# Editing an antibody against ribosomal protein uS8

The starting design was an antibody Fv, a pair of heavy-chain and light-chain variable domains, set against uS8, a protein of the small bacterial ribosomal subunit. All structures and effects on binding described here came from computer prediction, not from experiments.

Target: MSHSDPIADLFTRLRNAAAVGHASLSVPHSKQKEILAKTLVREDVLVEAKVEGKGVEKVLLLKLPAKGTAYLHYKRISKPGQRIYIQVDRIKRIQNGLGLALISTSKGIMTDQEARKAKMGGELLVEIW

Starting design: VH: EVQLVESGGGLVQPGGSLRLSCAASGFDIYVERIHWVRQAPGKGLEWVGLIRHPNDRTIYDPKFQDRATISADNSKNTAYLQMNSLRAEDTAVYYCAREEGFGIDYWGQGTLVTVSS VL: DIQMTQSPSSLSASVGDRVTITCRASRDVDHDVNWYQQKPGKAPKVLIYYSDIKEEGVPSRFSGSGSGTDYTLTISSLQPEDFATYYCLQDEPHPWTFGQGTKVEIK

Predicted structure:
Amino acid sequence: MSHSDPIADLFTRLRNAAAVGHASLSVPHSKQKEILAKTLVREDVLVEAKVEGKGVEKVLLLKLPAKGTAYLHYKRISKPGQRIYIQVDRIKRIQNGLGLALISTSKGIMTDQEARKAKMGGELLVEIW
Amino acid sequence: EVQLVESGGGLVQPGGSLRLSCAASGFDIYVERIHWVRQAPGKGLEWVGLIRHPNDRTIYDPKFQDRATISADNSKNTAYLQMNSLRAEDTAVYYCAREEGFGIDYWGQGTLVTVSS
Amino acid sequence: DIQMTQSPSSLSASVGDRVTITCRASRDVDHDVNWYQQKPGKAPKVLIYYSDIKEEGVPSRFSGSGSGTDYTLTISSLQPEDFATYYCLQDEPHPWTFGQGTKVEIK
């Protein structure tokens, strides 16, 4: 599970931590996870993301917002065994703009709002609300 | 179509307070982020803070954290900036601005606040 | 906080000149840089976002480039209406920070 779909593992851990009200969590580092976490910090889904350690001991430390403001829903869309791509004209608002989606585009990871503005489609990774 | 109209500027005494309004039209302030940015005469742009939904989450530049409050009234589609303990260096044009996607995509015309010294 | 250092602070140029303005971030901002034009007495307006994506309606002579810590706004052939002050903005982490601005003047 985590080895074959590290993005799904990350989001499952985030959802679980948010549900119980944990202030933080630590996951094994990867560049992909770091990029995703950075986007989540920019979108105020996370308070902070830090890389610590060296080599194979690197971890990604994630700080969550207060329990009352944390997003509780993470819906994984595209998976390694079933990739889901979406054209820009099909990108919709999540929860009427109160949630977000993450899309892997040729210019990097973008939210649904960013991808529409950039007029770029891509791989629909996750919906968060 | 999109409009942002700031109001509430004017002359204020040192130590006083201001409350600026930002009336939005052409979009729903409830689902977009509103920023406040200021510009002292002849100087550059300085980010003050933002408000976003849900939960009316606010984030400020630390230098304003103690005396600035950003709020919104969704029924009026209007955002507000309250600043207290004003000083001469707070003299500036105050802009409200919309974030849609990347950075700020639309700016209001600004309202001048002058703090007499 | 991320500091954005713009250079030059001002420049003089003639119509038709190629103008290049740079911003250097104090750390990697991963293309989260936007460029704004401000004319005297007016509000800023966006030209470029996400380092190189041009806003709708912005003339083709404007372009953005860069990565990591170093970003550039280029005006390929300066026009009379382009004499203004230009700002970069990083919008990666809060607080958002602007460069100091670059004033482009007629030579």
């Amino acid at each position: 599970m985590s080895h074959s779909d590290p993005i799904a593992d990350l989001f499952t851990r985030l959802r679980n931590a948010a549900a119980v009200g944990h202030a933080s969590l630590s996951v094994p580092h990867s560049k992909q996870k770091e990029i995703l976490a950075k986007t989540l910090v920019r979108e105020d889904v996370l308070v902070e993301a830090k890389v610590e350690g060296k080599g194979v001991e690197k971890v990604l430390l994630l700080k969550l917002p207060a329990k009352g403001t944390a997003y509780l829903h993470y819906k994984r869309i595209s998976k390694p065994g079933q990739r889901i791509y979406i054209q820009v004209d099909r990108i919709k608002r999540i929860q009427n703009g109160l949630g977000l989606a993450l899309i892997s585009t040729s210019k990097g990871i973008m939210t649904d709002q960013e991808a529409r503005k950039a007029k770029m489609g891509g791989e629909l990774l996750v919906e968060i609300w | 179509e999109v409009q942002l109209v700031e109001s509430g500027g004017g002359l204020v005494q040192p130590g006083g307070s201001l409350r600026l309004s930002c009336a939005a039209s052409g979009f729903d302030i409830y689902v977009e982020r509103i920023h406040w940015v200021r510009q002292a005469p002849g100087k550059g742009l300085e980010w003050v803070g933002l408000i976003r939904h849900p939960n009316d989450r606010t984030i400020y530049d630390p230098k304003f954290q103690d005396r600035a409050t950003i709020s919104a009234d969704n029924s009026k589609n209007t955002a507000y900036l309250q600043m207290n303990s004003l000083r001469a260096e707070d003299t500036a044009v105050y802009y409200c601005a919309r974030e849609e996607g990347f950075g700020i995509d639309y700016w209001g015309q600004g309202t001048l606040v002058t703090v007499s010294s | 906080d991320i500091q954005m250092t713009q250079s030059p602070s001002s420049l003089s140029a003639s119509v038709g000149d190629r103008v290049t303005i740079t911003c250097r971030a104090s750390r990697d901002v991963d293309h989260d840089v936007n460029w704004y034009q401000q004319k005297p007495g007016k509000a800023p307006k966006v030209l470029i976002y996400y380092s190189d994506i041009k806003e709708e309606g912005v003339p083709s002579r404007f372009s953005g480039s860069g990565s990591g810590t170093d970003y550039t706004l280029t005006i390929s052939s300066l026009q009379p209406e382009d004499f203004a002050t230009y700002y970069c903005l990083q919008d990666e982490p809060h607080p958002w920070t602007f460069g100091q601005g670059t004033k482009v003047e007629i030579k």

Residues are numbered sequentially along each chain, without an antibody numbering scheme.

The heavy-chain CDR-H1 and CDR-H2 loops lay across the target's acidic Glu43 and Asp44 and its loops around Tyr71 and Leu98. CDR-H3 rested on the target helix bearing Gln113, Glu114 and Lys117, while the light chain reached the target's Arg42, Lys107 and Met110. Each candidate was built from the current lead and compared with it.

## Asparagine in place of light-chain Asp91

Light-chain Asp91, in CDR-L3, only grazed the target's Arg42. With asparagine there, predicted binding was weaker, and the edit was dropped.

The candidate had no reliable pose. Losing a negative charge near an arginine may have mattered, but so faint a contact explains little.

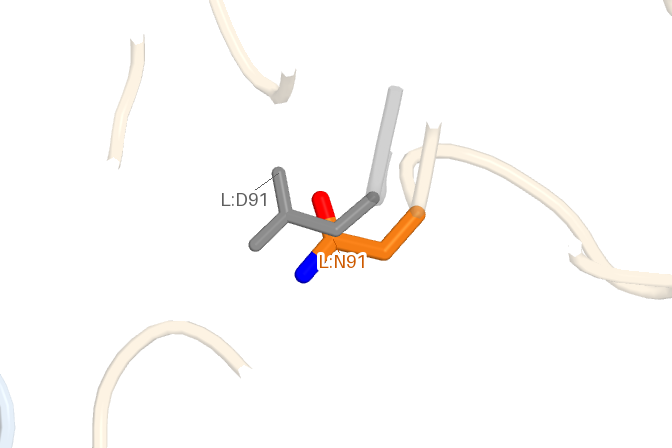
Asparagine in place of light-chain Asp91, with no target residue near enough to draw; close-ups show old side chains in gray, new ones in orange and target residues in blue. These views use one predicted model apiece and draw its polar contacts as dashes; some don't hold up in repeat predictions, and the text doesn't count them.

## Lysine in place of heavy-chain Arg33, valine in place of Arg52

Heavy-chain Arg33 formed a salt bridge with the target's Glu43, and heavy-chain Arg52 lay against its Asp44 and hydrogen-bonded to its Tyr71. Changing them to lysine and valine made predicted binding far weaker.

No dependable pose emerged. Lysine keeps the charge but lacks arginine's broad hydrogen-bonding head, and valine has neither, so either edit could have loosened the hold on this acidic patch.

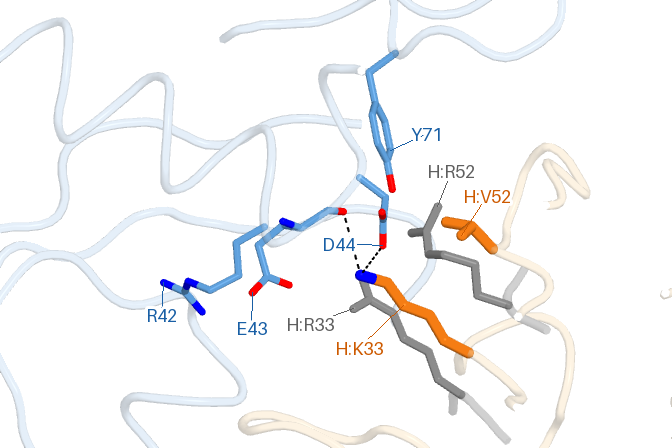
Lysine in place of heavy-chain Arg33 and valine in place of Arg52, with target Arg42, Glu43, Asp44 and Tyr71.

## Serine in place of heavy-chain Gly101

In CDR-H3, heavy-chain Gly101 hydrogen-bonded through its backbone to the target's Gln113. Serine there gave far weaker predicted binding.

The antibody could not be placed with confidence. A polar side chain may have been hard to accommodate so close to the target helix.

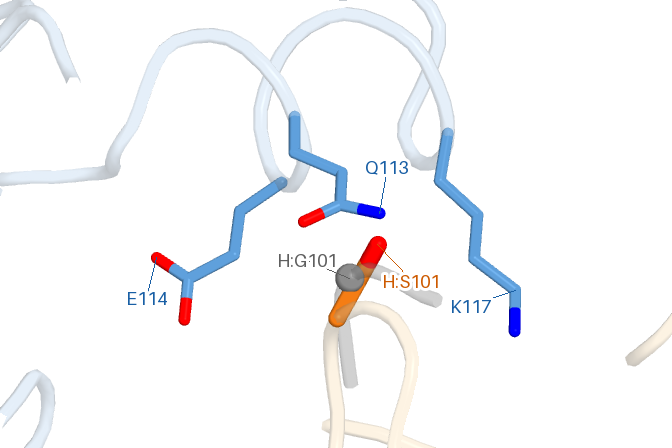
Serine in place of heavy-chain Gly101, with target Gln113, Glu114 and Lys117.

## Serine in place of heavy-chain Arg57, lysine in place of light-chain Tyr50

Heavy-chain Arg57 rested on the target's Asp44. Light-chain Tyr50 touched the target's Met110 and hydrogen-bonded to the backbone of its Lys107. Predicted binding was weaker with serine and lysine at these respective positions.

The pose was uncertain. The pair removed a positive charge beside an acid and added one near a target lysine, and either could have been costly.

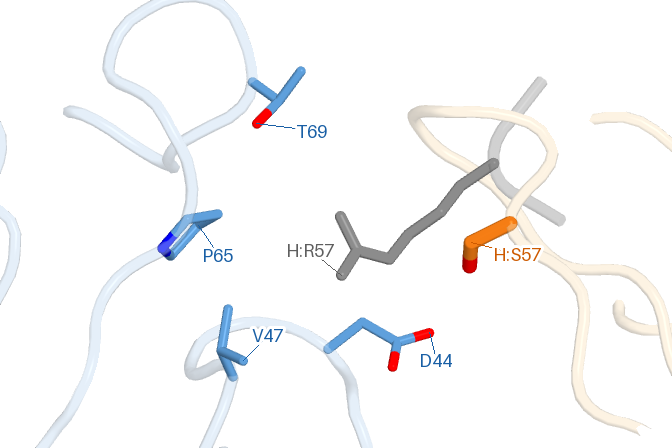
Serine in place of heavy-chain Arg57, with target Asp44, Val47, Pro65 and Thr69.

## Histidine in place of heavy-chain Asn55, proline in place of light-chain Tyr50

Heavy-chain Asn55, in CDR-H2, lay against the target's Thr69. This candidate put histidine there and proline at light-chain Tyr50, the partner of target Lys107 and Met110. Its predicted binding was far weaker, and the starting design remained the current lead.

No trustworthy pose was found. Both candidates lacking Tyr50 had fared poorly, which suggested that its ring and hydroxyl mattered, though neither changed it alone.

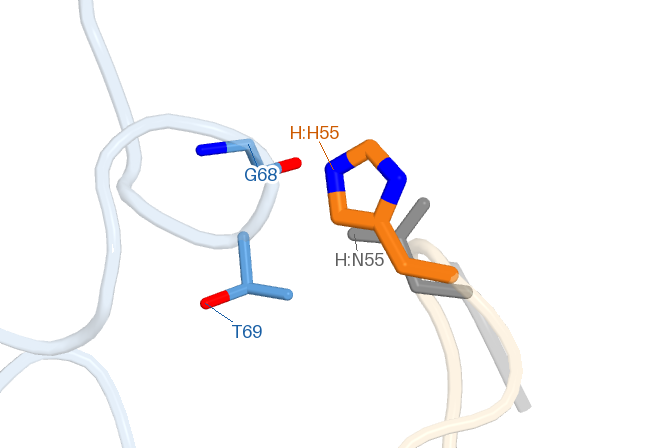
Histidine in place of heavy-chain Asn55, with target Gly68 and Thr69.

## Lysine in place of light-chain His94

Light-chain His94, in CDR-L3, made only glancing contact with the target's Arg42 and Asp44. Lysine strengthened predicted binding, and this candidate became the current lead.

The lysine formed a salt bridge with Asp44 and a hydrogen bond to the Arg42 backbone, probably because it is longer than histidine and reliably positive. Elsewhere, heavy-chain His53 met target Leu98 and heavy-chain Arg57 reached target Pro65, while heavy-chain Asn55 left target Thr69.

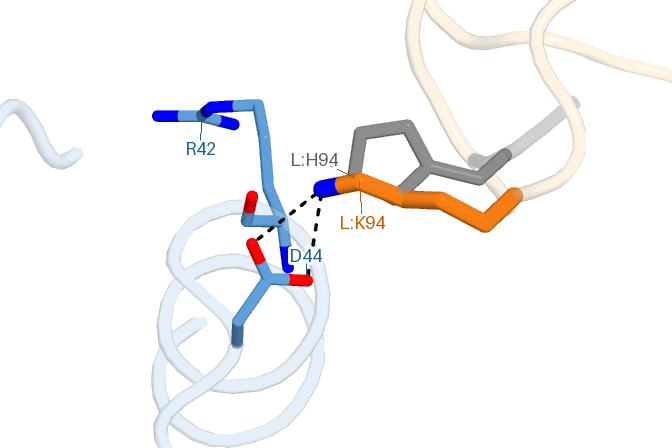
Lysine in place of light-chain His94, with target Arg42 and Asp44.

## Glutamate in place of heavy-chain Tyr30, phenylalanine in place of Asn55

Heavy-chain Tyr30 leaned on the target's Leu98, and heavy-chain Asn55 now hydrogen-bonded to the backbone of target Gly68. With glutamate and phenylalanine in their places, predicted binding was stronger. Both edits were carried forward.

Phe55 spread across the target's Thr69, Ala70 and Tyr71, whereas Glu30 scarcely reached Leu98. Heavy-chain Pro54 took over contact with Leu98 from His53. The broad ring on the target loop was a plausible source of the gain, but the edits were not tested separately.

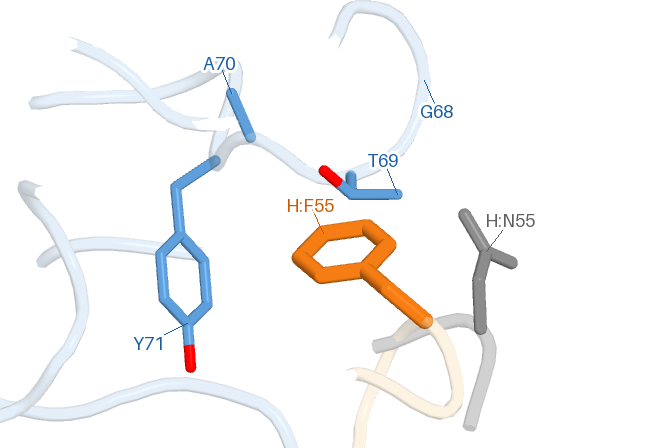
Phenylalanine in place of heavy-chain Asn55, with target Gly68, Thr69, Ala70 and Tyr71.

## Serine in place of heavy-chain Phe102, aspartate in place of light-chain Glu56

Heavy-chain Phe102 nestled among the target's Met110, Glu114, Lys117 and Ala118, and light-chain Glu56 formed a salt bridge with target Lys119. Substituting serine and aspartate, respectively, left predicted binding far weaker.

Asp56 kept the salt bridge, but Ser102 merely brushed Glu114 and Lys117. Target Lys117 also traded heavy-chain Glu100 for light-chain Glu55 as a partner. Lost nonpolar packing at position 102 seemed the likelier cause.

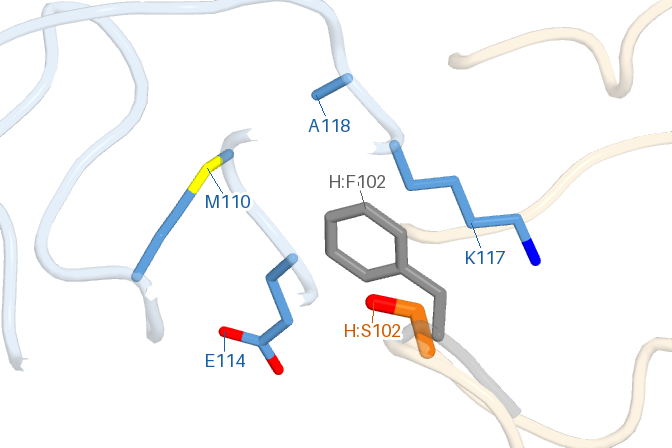
Serine in place of heavy-chain Phe102, with target Met110, Glu114, Lys117 and Ala118.

## Leucine in place of heavy-chain Pro54, asparagine in place of Gly101

Heavy-chain Pro54 touched the target's Tyr71 and Leu98, while heavy-chain Gly101 held its backbone bond to target Gln113. Far weaker predicted binding followed the change to leucine and asparagine.

There was no credible pose to inspect. Asparagine might have shared serine's difficulty at position 101, or losing proline might have reshaped CDR-H2.

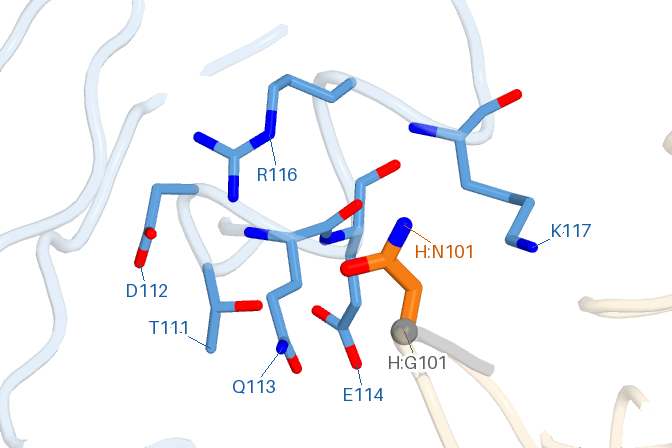
Asparagine in place of heavy-chain Gly101, laid onto the earlier design's pose, with target Thr111, Asp112, Gln113, Glu114, Arg116 and Lys117.

## Alanine in place of heavy-chain Gly101

This candidate put alanine alone at heavy-chain Gly101, the backbone partner of target Gln113. Predicted binding was essentially unchanged, and the current lead kept its glycine.

Ala101 sat against the target's Gln113, Glu114 and Lys117, while heavy-chain Asp105 lost its salt bridge to Lys117 and light-chain Glu55 gained one. The site apparently had room for a methyl group, though perhaps not for anything larger or polar.

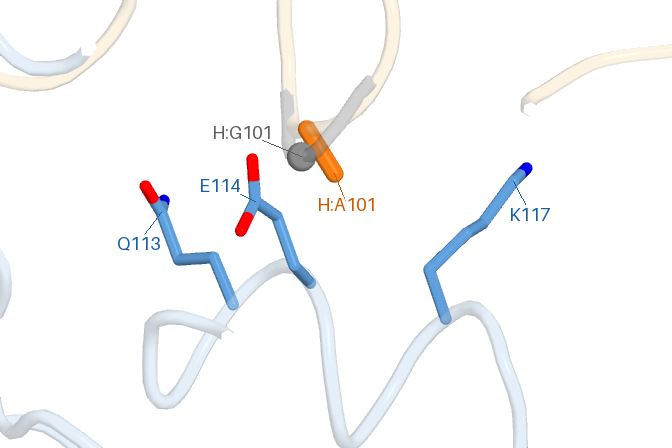
Alanine in place of heavy-chain Gly101, with target Gln113, Glu114 and Lys117.

## Tyrosine in place of heavy-chain Phe102

Tyrosine added a hydroxyl to the ring of heavy-chain Phe102, which lay among target Met110, Glu114, Lys117 and Ala118. Predicted binding became far weaker.

Of those neighbors, Tyr102 stayed packed only against Glu114. The hydroxyl probably kept the ring from seating in a snug, largely nonpolar site. Along with the serine candidate, this pointed to a need for both the right size and a hydrophobic surface.

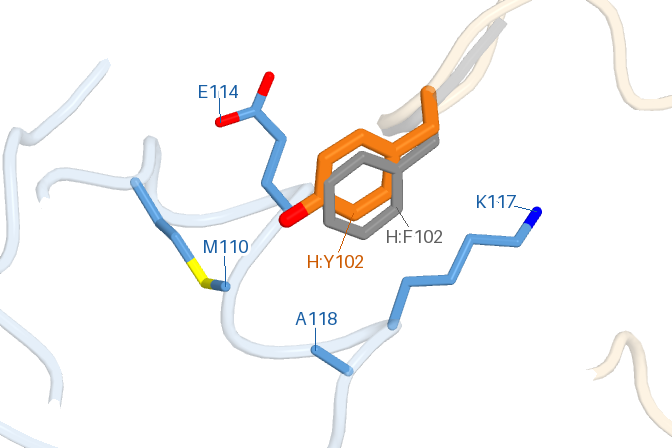
Tyrosine in place of heavy-chain Phe102, with target Met110, Glu114, Lys117 and Ala118.

## Glutamate in place of light-chain Lys94

Light-chain Lys94 paired with the target's Asp44 and bonded to the backbone of its Arg42. Reversing the charge with glutamate made predicted binding far weaker, so lysine stayed.

Glu94 found no lasting partner, and heavy-chain Arg33 and Arg57 also lost target contacts. Repulsion from Asp44 would fit the order seen here: lysine ahead of both histidine and glutamate.

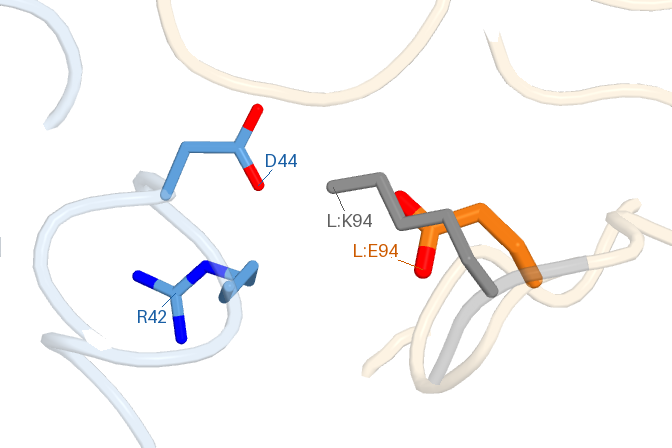
Glutamate in place of light-chain Lys94, with target Arg42 and Asp44.

## Leucine in place of heavy-chain Phe55, histidine in place of light-chain Asp52

Heavy-chain Phe55 covered the target's Thr69, Ala70 and Tyr71, and light-chain Asp52 formed a salt bridge with target Lys107. The candidate with leucine and histidine at these positions had far weaker predicted binding.

Leu55 no longer reached Ala70, and His52 hardly met Lys107. Light-chain Tyr50 also lost its hydrogen bond to Lys107 and its contact with target Met110. The missing salt bridge may have unsettled CDR-L2, but the smaller leucine could have contributed too.

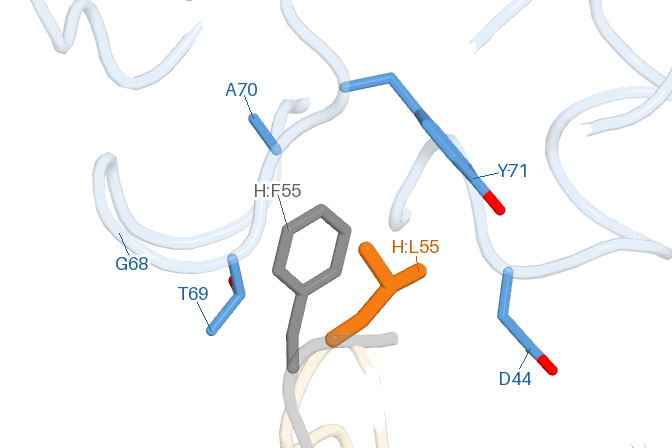
Leucine in place of heavy-chain Phe55, with target Asp44, Gly68, Thr69, Ala70 and Tyr71.

## Tyrosine in place of light-chain Glu92

Light-chain Glu92, in CDR-L3, rested against the target's Arg42. Predicted binding was stronger with tyrosine, which joined the current lead.

Tyr92 lay along the target helix on Lys38, Val41 and Arg42, and light-chain Asp32 gained a salt bridge to Arg42. The ring likely benefited from covering the valine and the nonpolar stems of the basic residues. The gain came despite heavy-chain Glu99 now sitting near the like-charged target Glu43.

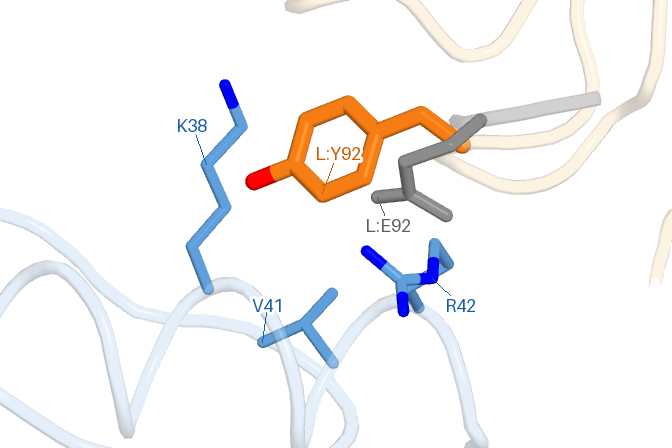
Tyrosine in place of light-chain Glu92, with target Lys38, Val41 and Arg42.

## What the predictions favor against uS8

That candidate was the best overall, carrying heavy-chain Glu30 and Phe55 and light-chain Tyr92 and Lys94. Its predicted binding was far stronger than the starting design's, and its interface was modelled with confidence.

Final design: VH: EVQLVESGGGLVQPGGSLRLSCAASGFDIEVERIHWVRQAPGKGLEWVGLIRHPFDRTIYDPKFQDRATISADNSKNTAYLQMNSLRAEDTAVYYCAREEGFGIDYWGQGTLVTVSS VL: DIQMTQSPSSLSASVGDRVTITCRASRDVDHDVNWYQQKPGKAPKVLIYYSDIKEEGVPSRFSGSGSGTDYTLTISSLQPEDFATYYCLQDYPKPWTFGQGTKVEIK

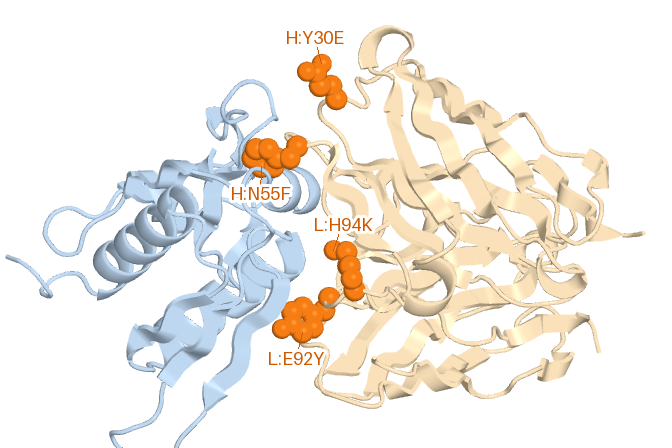
The final complex, with the target in pale blue, the binder in pale orange and side chains that differ from the start as orange spheres.

The predictions favored positive side chains around the target's Glu43 and Asp44, supplied by light-chain Lys94 and heavy-chain Arg33, Arg52 and Arg57. Acids at light-chain 32 and 52 and heavy-chain 105 paired with target Arg42, Lys107 and Lys117, respectively. Of these charges, only position 94 was tested alone.

They also favored aromatic rings: heavy-chain Phe102 between target Met110 and Ala118, and light-chain Tyr92 on the helix around target Val41. The evidence for heavy-chain Phe55 on the Thr69 to Tyr71 loop and light-chain Tyr50 beside target Lys107 came only from paired edits.

The predicted liabilities were an acid at light-chain 94, loss of the acid at light-chain 91, a hydroxyl-bearing side chain at heavy-chain 102, and a polar side chain at heavy-chain 101, where glycine or alanine fit best.